Q: How can a small helical protein grip a surface where exposed aromatic and aliphatic side chains lie among carboxylates, next to a glycine-rich loop? The target is a bacterial cysteine-rich CPCC protein, possibly one domain of it, and the binder has 94 residues.

Target: MIKDRIACPCCGFLTLESYGHFDLCEVCFWEDDLLQRVQPDYGGGANVPCLNEARENFRAFGACEREALECVRPPIPEEKGFA

Starting binder: QKIKKFKKFSKEEQRILFAIFDAQILAKRFQKLLQYYQNPQNGGLNTKKVIKLIKKFKRKLKRIKFEFYTYGLGESKEGKKILEIIDKFQKILD

Here is the predicted structure of the unmutated complex.
């Protein structure tokens, strides 16, 4: 089935179905906390790092935080935008 | 884009609004957590993922409870029910 997916705020891959419903990005393990998305320096949400920190973490070592390294996976072609 | 609607509200107002929203979907979120636990395709990886997803859910429960107490959101009949549900989830997950 073809799915309309939206970009994870942390890693940018198309891993989420919708914003604001705590969908889990399987690629970087970011849970979509809408407050952390609209306040990217807010550290009190579902994720231990704020969104800004999580973005830096993904660029540095491939996950939203170090504790998630064992839970992530590479993106699949659909998540990269390959139809 | 759609997020521009939330810029009308102060950062404090946003925290309150999203705490209320998050509280309204707690049952759905807990059901998603159970689906990860019960999915056989998540076997070995599921154990690690489930533990970390439980931790994230516990953080959310704690945050919602904090906002409800701080802003008196638990004083209504509906707010009291939400706090009771949060207490039940916390006990289940302890």

A: It has to cover the oily patches while giving nearby charges and backbone groups polar partners. All structures and binding outcomes here come from computation, not measurement. Each design edits the baseline, the best binder so far.

Q: Does Lys60→Arg, in helix 3, strengthen binding?

A: No, predicted binding stays about the same. Lysine touches target Phe22 and forms a salt bridge with Asp33. Arginine instead lies against the target's Gly45 and Ala46 and hydrogen-bonds to the Gly44 backbone, apparently an even trade. The baseline stays.

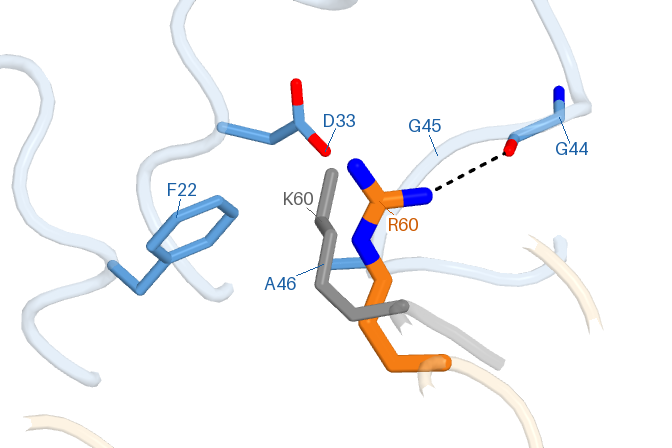
Lys60→Arg near target Phe22, Asp33 and Gly44 to Ala46, with the old side chain gray, the new one orange and target residues blue. The close-ups each come from a single predicted structure, whose polar contacts are dashed; the description keeps to bonds found in a majority of the models.

Q: Should Arg15→Asn + Glu67→Asp go into affinity maturation?

A: They are optional; predicted binding seems unaffected, so the baseline stands. In helix 2, position 15 gives up its contacts with target Leu35 and Tyr42, and binder position 67 loses a marginal touch on Tyr42. New hydrogen bonds, including binder Asp22 to that tyrosine, may compensate.

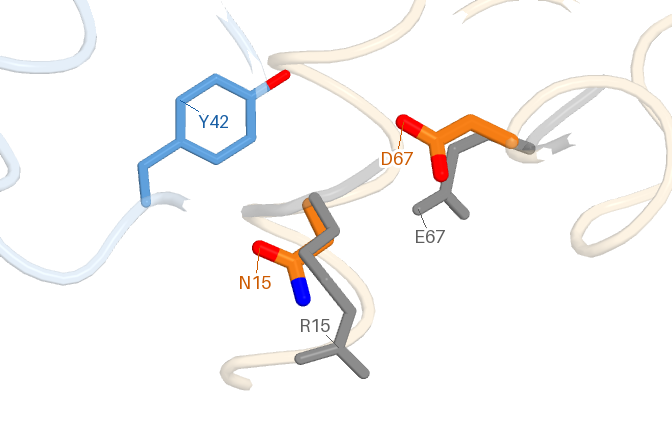
Arg15→Asn + Glu67→Asp with target Tyr42, the old binder laid onto the new pose.

Q: Tell me whether Leu53→Phe affects binding.

A: It seems to: predicted binding weakens sharply. The helix 3 leucine nestles against target Leu24 and Phe29. The variant has no reliable pose, so its contacts are unknown, but a rigid ring may be too bulky here.

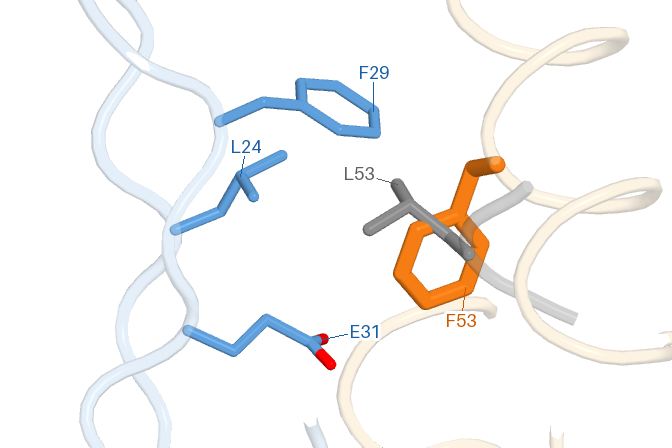
Leu53→Phe beside target Leu24, Phe29 and Glu31.

Q: With Lys56→Glu, would the complex be more or less stable?

A: Much less stable, by prediction, with no trustworthy binding arrangement. This helix 3 lysine lies along the target's Phe29 and Glu31, hydrogen-bonding to the Phe29 backbone and to Asn47. Glutamate cannot donate those bonds and would probably be repelled by Glu31.

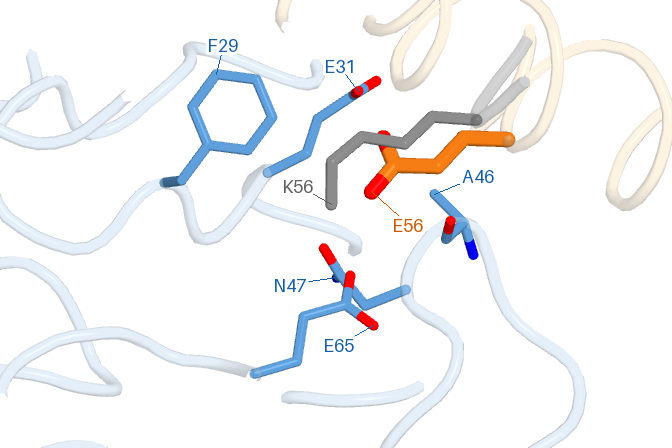
Lys56→Glu laid onto the earlier pose, with target Phe29, Glu31, Ala46, Asn47 and Glu65.

Q: Is Lys49→Met + Glu67→Gln affinity-enhancing, affinity-reducing or neutral?

A: Affinity-reducing, in the prediction. Methionine keeps this helix 3 position against target Phe29 and Cys71 but cannot form lysine's salt bridge with target Glu26. Binder position 67 loses only its faint contact with Tyr42. The missing bridge is a plausible cause, though the edits are not separated.

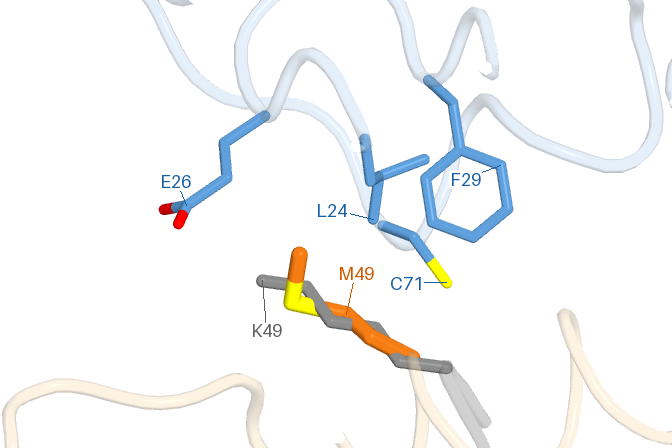
Lys49→Met among target Leu24, Glu26, Phe29 and Cys71.

Q: After Lys49→Arg, does binding go down?

A: Yes, predicted binding falls steeply, and no dependable pose emerges. Arginine keeps the charge, so charge alone seems insufficient. Lysine's slender chain may reach target Glu26 past Phe29 in a way that neither a broad guanidinium group nor uncharged methionine can match.

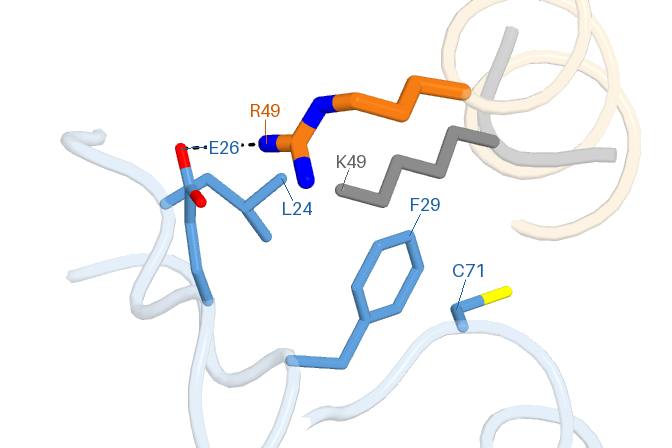
Lys49→Arg with target Leu24, Glu26, Phe29 and Cys71.

Q: Does Lys52→Leu strengthen binding?

A: Yes, predicted binding is much stronger, and this becomes the baseline. The helix 3 lysine touches the target's Phe29, Glu67, Glu70 and Cys71, with a salt bridge to Glu70 and a hydrogen bond to the Glu67 backbone. Leucine gives up both polar links and settles against target Phe29, Glu67 and Ala68.

Covering that patch with a compact hydrophobic group is probably worth more than an exposed ion pair. Elsewhere, binder Phe21 now meets target Leu34, and binder Arg59 adds a backbone hydrogen bond to target Ala46.

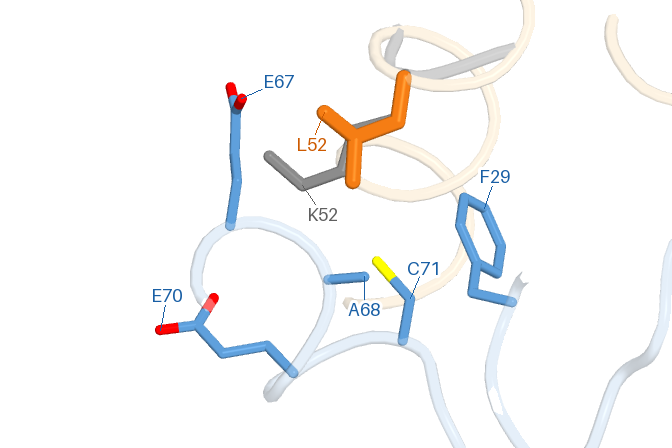
Lys52→Leu among target Phe29, Glu67, Ala68, Glu70 and Cys71.

Q: Should Lys60→Ala + Glu67→Leu go into affinity maturation?

A: No; they seem to undermine predicted binding badly. In the new baseline, Lys60 contacts target Phe22 and Ala46 and pairs with Glu31. Alanine reaches none of them, while binder position 67 still only grazes Tyr42. Together with the tolerated arginine, this suggests that position 60 needs length and positive charge, although the leucine may contribute to the loss.

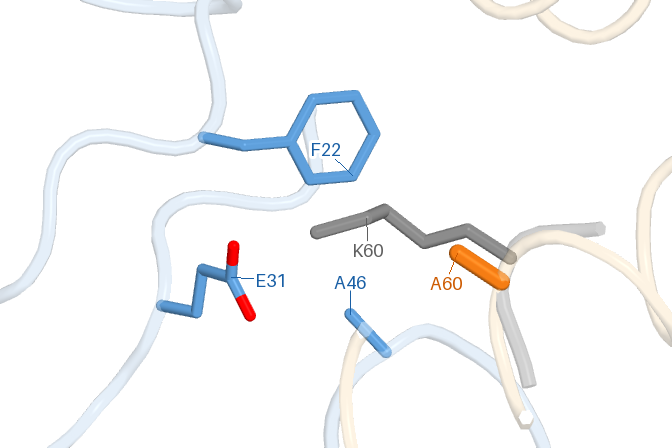
Lys60→Ala near target Phe22, Glu31 and Ala46.

Q: Do Ile20→Gln + Arg29→Lys, both in helix 2, affect binding?

A: They seem to: predicted binding improves, and both enter the baseline. Neither residue at position 20 has a lasting target contact. Lys29 keeps arginine's salt bridge to target Asp23, its contact with Phe22 and its hydrogen bond to the His21 backbone. It loses the bond to the Phe22 backbone but now rests against His21.

Helix 1 also gains contacts, Lys2 with target Tyr19 and Phe6 with target Val38. Neither edit can be credited alone.

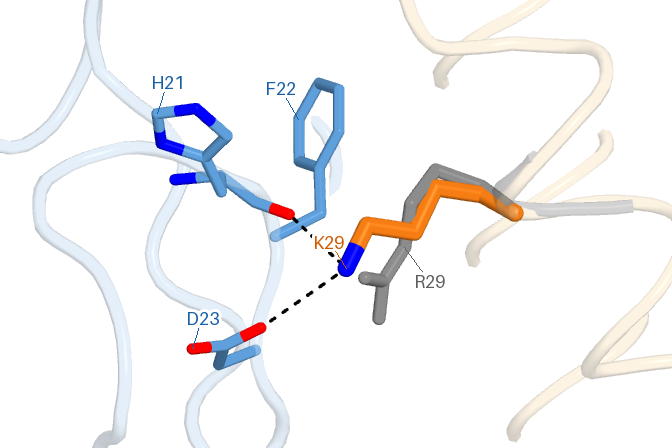
Arg29→Lys beside target His21, Phe22 and Asp23.

Q: Would Glu13→Ile make the complex more or less stable?

A: Less stable, as modelled. Neither side chain at this helix 2 position has a steady hold on the target, so direct contacts do not explain it. The helix 1 contacts with target Tyr19 and Val38 disappear, hinting at an indirect effect on the binder's shape.

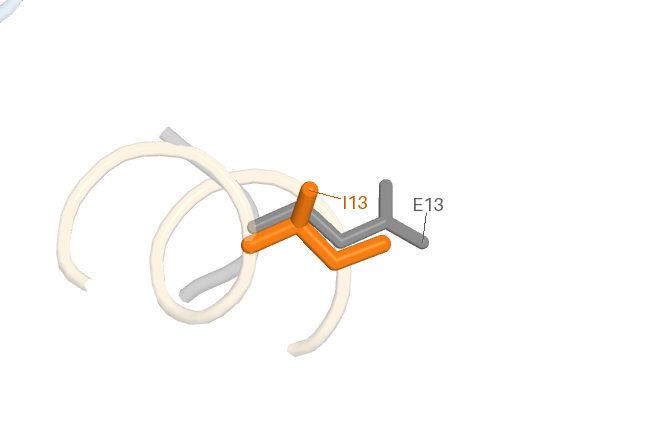
Glu13→Ile, with no target residue close enough to draw.

Q: How would you classify Glu13→Ile + Ile16→Ala?

A: As strongly affinity-reducing in the prediction. Ile16, also in helix 2, has no regular target contact, and alanine merely brushes target Leu34. The pose shifts, and binder Lys11 loses its backbone hydrogen bond to target Gln39. The loss exceeds that of Glu13→Ile alone, so Ile16 may help support the binder's own structure.

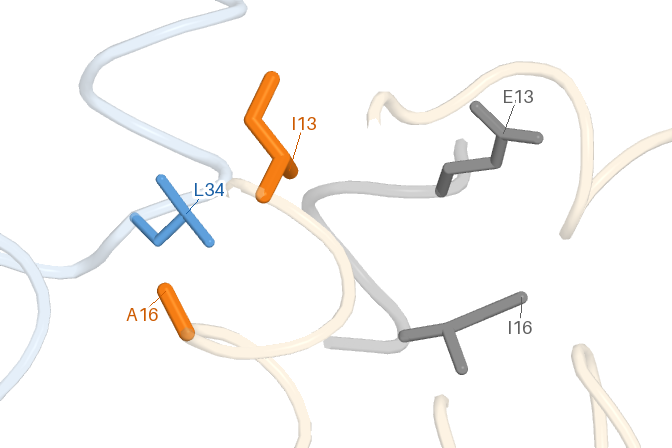
Glu13→Ile + Ile16→Ala with target Leu34, the old binder laid onto the new pose.

Q: Does binding drop after Arg15→Asp + Arg63→His?

A: Yes, it is predicted to drop a long way. Arg15 leans on target Leu35, and Arg63, in helix 3, on Leu35 and Tyr42. Aspartate loses contact, histidine moves to the target's Gly44 and Gly45, and the pose shifts. Asparagine at 15 is tolerated in an earlier pair, so the added negative charge, the loss of Arg63, or both may be responsible.

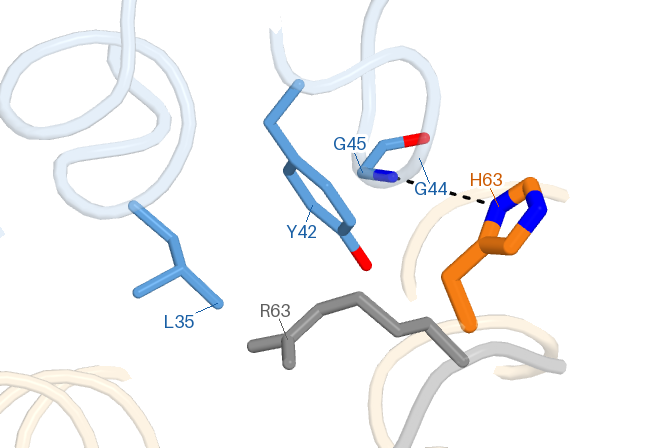
Arg63→His with target Leu35, Tyr42, Gly44 and Gly45.

Q: Does Asp22→Met, in helix 2, strengthen binding?

A: No, predicted binding gets much weaker. Aspartate sits close to target Asp33, so removing its charge looks attractive. Yet although methionine still touches target Phe22, the binder shifts and loses contacts with target Tyr19, Val38 and Gln39. The aspartate may help position the binder's nearby basic side chains, but the contacts do not establish this.

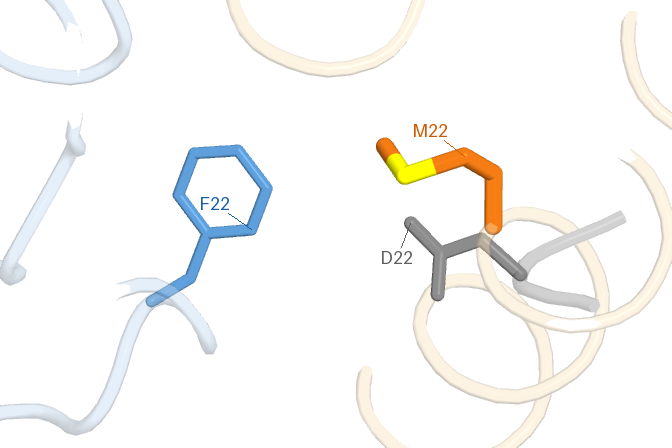
Asp22→Met with target Phe22, the old binder laid onto the new pose.

Q: Should Lys2→Arg + Arg63→Asn go into affinity maturation?

A: No; they appear to damage predicted binding severely. Position 2 lets go of target Tyr19. Like histidine, Asn63 leaves target Leu35 and Tyr42 for the glycine loop, where it hydrogen-bonds to the Gly44 and Gly45 backbone, and the pose moves. Those bonds may be a poor substitute for arginine's reach, though both edits could matter.

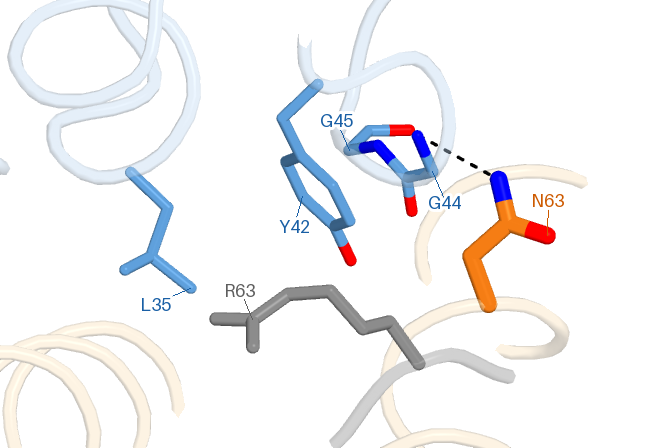
Arg63→Asn with target Leu35, Tyr42, Gly44 and Gly45.

Q: Tell me whether Lys29→Glu affects binding.

A: It doesn't appear to in the prediction, and the baseline is unchanged. Glutamate keeps contact with target Phe22 but loses His21 and the salt bridge to Asp23. Since even charge reversal is tolerated, that bridge probably contributes little.

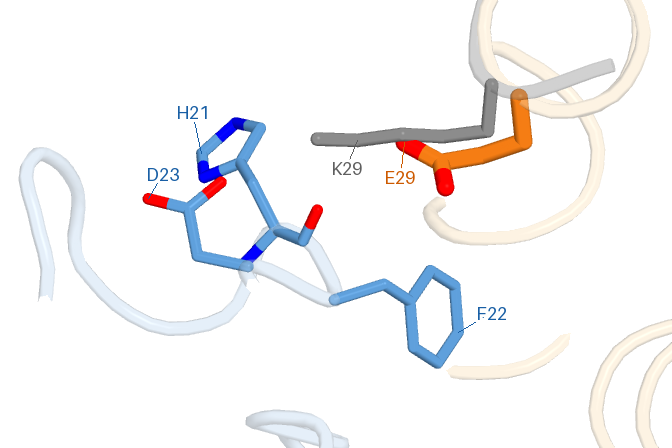
Lys29→Glu beside target His21, Phe22 and Asp23.

Q: Would Lys49→Asn + Arg63→Asn leave the complex more or less stable?

A: Far less stable, according to the modelling. Asn49 touches target Phe29 and Cys71 but lacks the salt bridge to Glu26. Asn63 again trades target Leu35 and Tyr42 for backbone bonds in the glycine loop. Both changes echo earlier losses, and their shares cannot be separated.

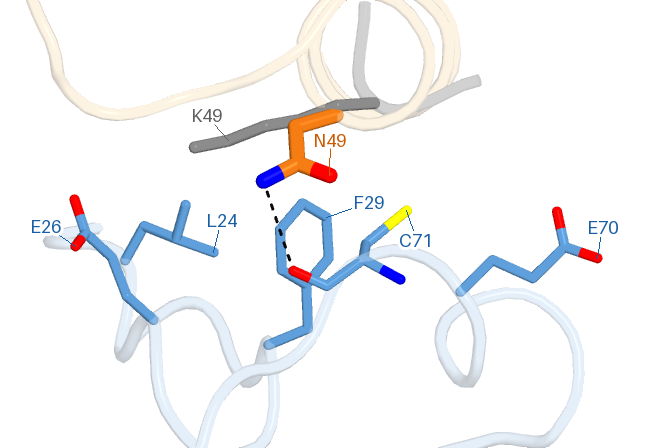
Lys49→Asn among target Leu24, Glu26, Phe29, Glu70 and Cys71.

Q: Classify the effect of Ile25→Leu + Leu53→Ala on affinity.

A: It is predicted to be affinity-reducing. In helix 2, Leu25 preserves isoleucine's contacts with target His21 and Phe22, whereas Ala53 scarcely reaches target Leu24 and Phe29. An underfilled patch is the likelier cause. Taken with the phenylalanine result, this suggests that position 53 wants a medium-sized side chain.

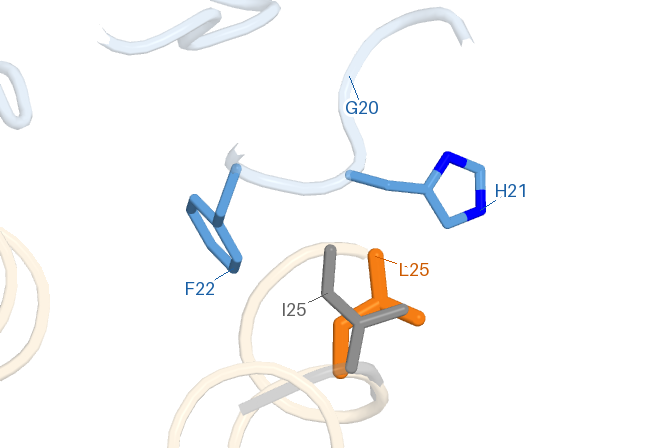
Ile25→Leu with target Gly20, His21 and Phe22.

Q: Does binding decline after Asp22→Ile + Lys60→Trp?

A: Yes, predicted binding declines greatly, and the pose changes. Ile22 loses contact with target Phe22. Trp60 still covers the target's Phe22 and Ala46 but cannot form the salt bridge with Glu31. Either edit could be costly, since both positions also fare badly in other designs that remove their charge.

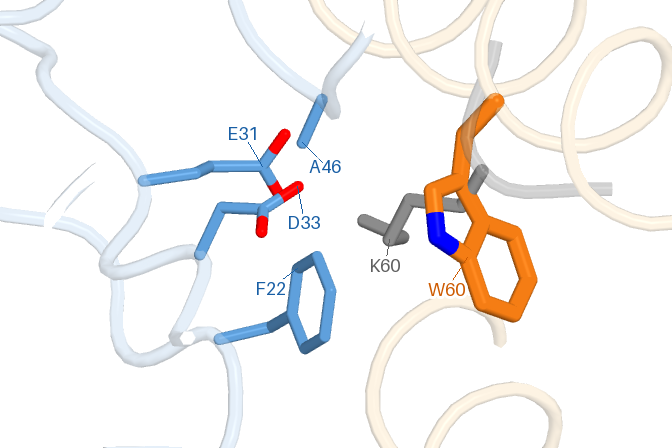
Lys60→Trp with target Phe22, Glu31, Asp33 and Ala46.

Q: Do Gln14→Trp + Phe18→Leu strengthen binding?

A: No, predicted binding becomes far weaker. In helix 2, Gln14 hydrogen-bonds to target Gln39, and Phe18 spans target Leu34, Leu35 and Val38. Neither replacement keeps a stable contact. Leucine may be too small to span that patch, and tryptophan may fit poorly beside Gln39, but neither is examined alone.

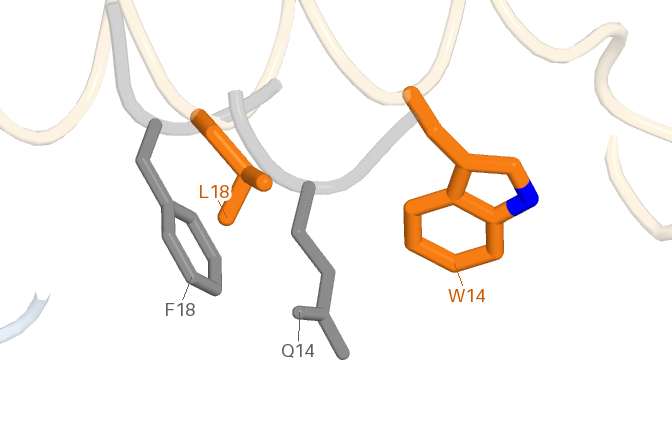
Gln14→Trp + Phe18→Leu, the old binder laid onto the new pose, with no target residue close enough to draw.

Q: Which design comes out best overall?

A: The one carrying Lys52→Leu + Ile20→Gln + Arg29→Lys. It is predicted to bind far better than the start, with a confidently modelled interface.

Final binder: QKIKKFKKFSKEEQRILFAQFDAQILAKKFQKLLQYYQNPQNGGLNTKKVILLIKKFKRKLKRIKFEFYTYGLGESKEGKKILEIIDKFQKILD

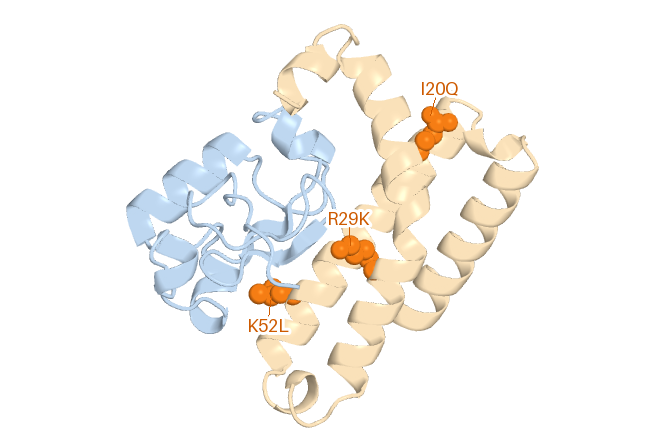
The whole final complex, with the target pale blue, the binder pale orange and side chains that differ from the start as orange spheres.

Q: What does this target want from a binder?

A: The predictions favor medium-sized aliphatic side chains around target Phe29, with leucine at binder positions 52 and 53. Beside them, they favor lysine at 49 for target Glu26 and at 56 for the Phe29 backbone and Asn47. Position 60 appears to suit lysine or arginine. Binder Arg59 bonds to the glycine loop's backbone, though no edit tests it.

Along the target's Leu34, Leu35, Val38, Gln39 and Tyr42, the predictions favor keeping binder Phe18, Gln14 and Arg63, on evidence from paired edits. Binder Asp22, Glu13 and Ile16 also seem worth keeping, despite an apparent charge clash for the first and no steady target contact for the others. Position 29 is more forgiving.

The predictions argue against an aromatic ring at 53, an acid at 56, arginine at 49, hydrophobic replacements at 22, and probably short side chains at 53, 60 and 63. Trading a salt bridge for hydrophobic contact pays at 52, but appears not to at 49 or 60.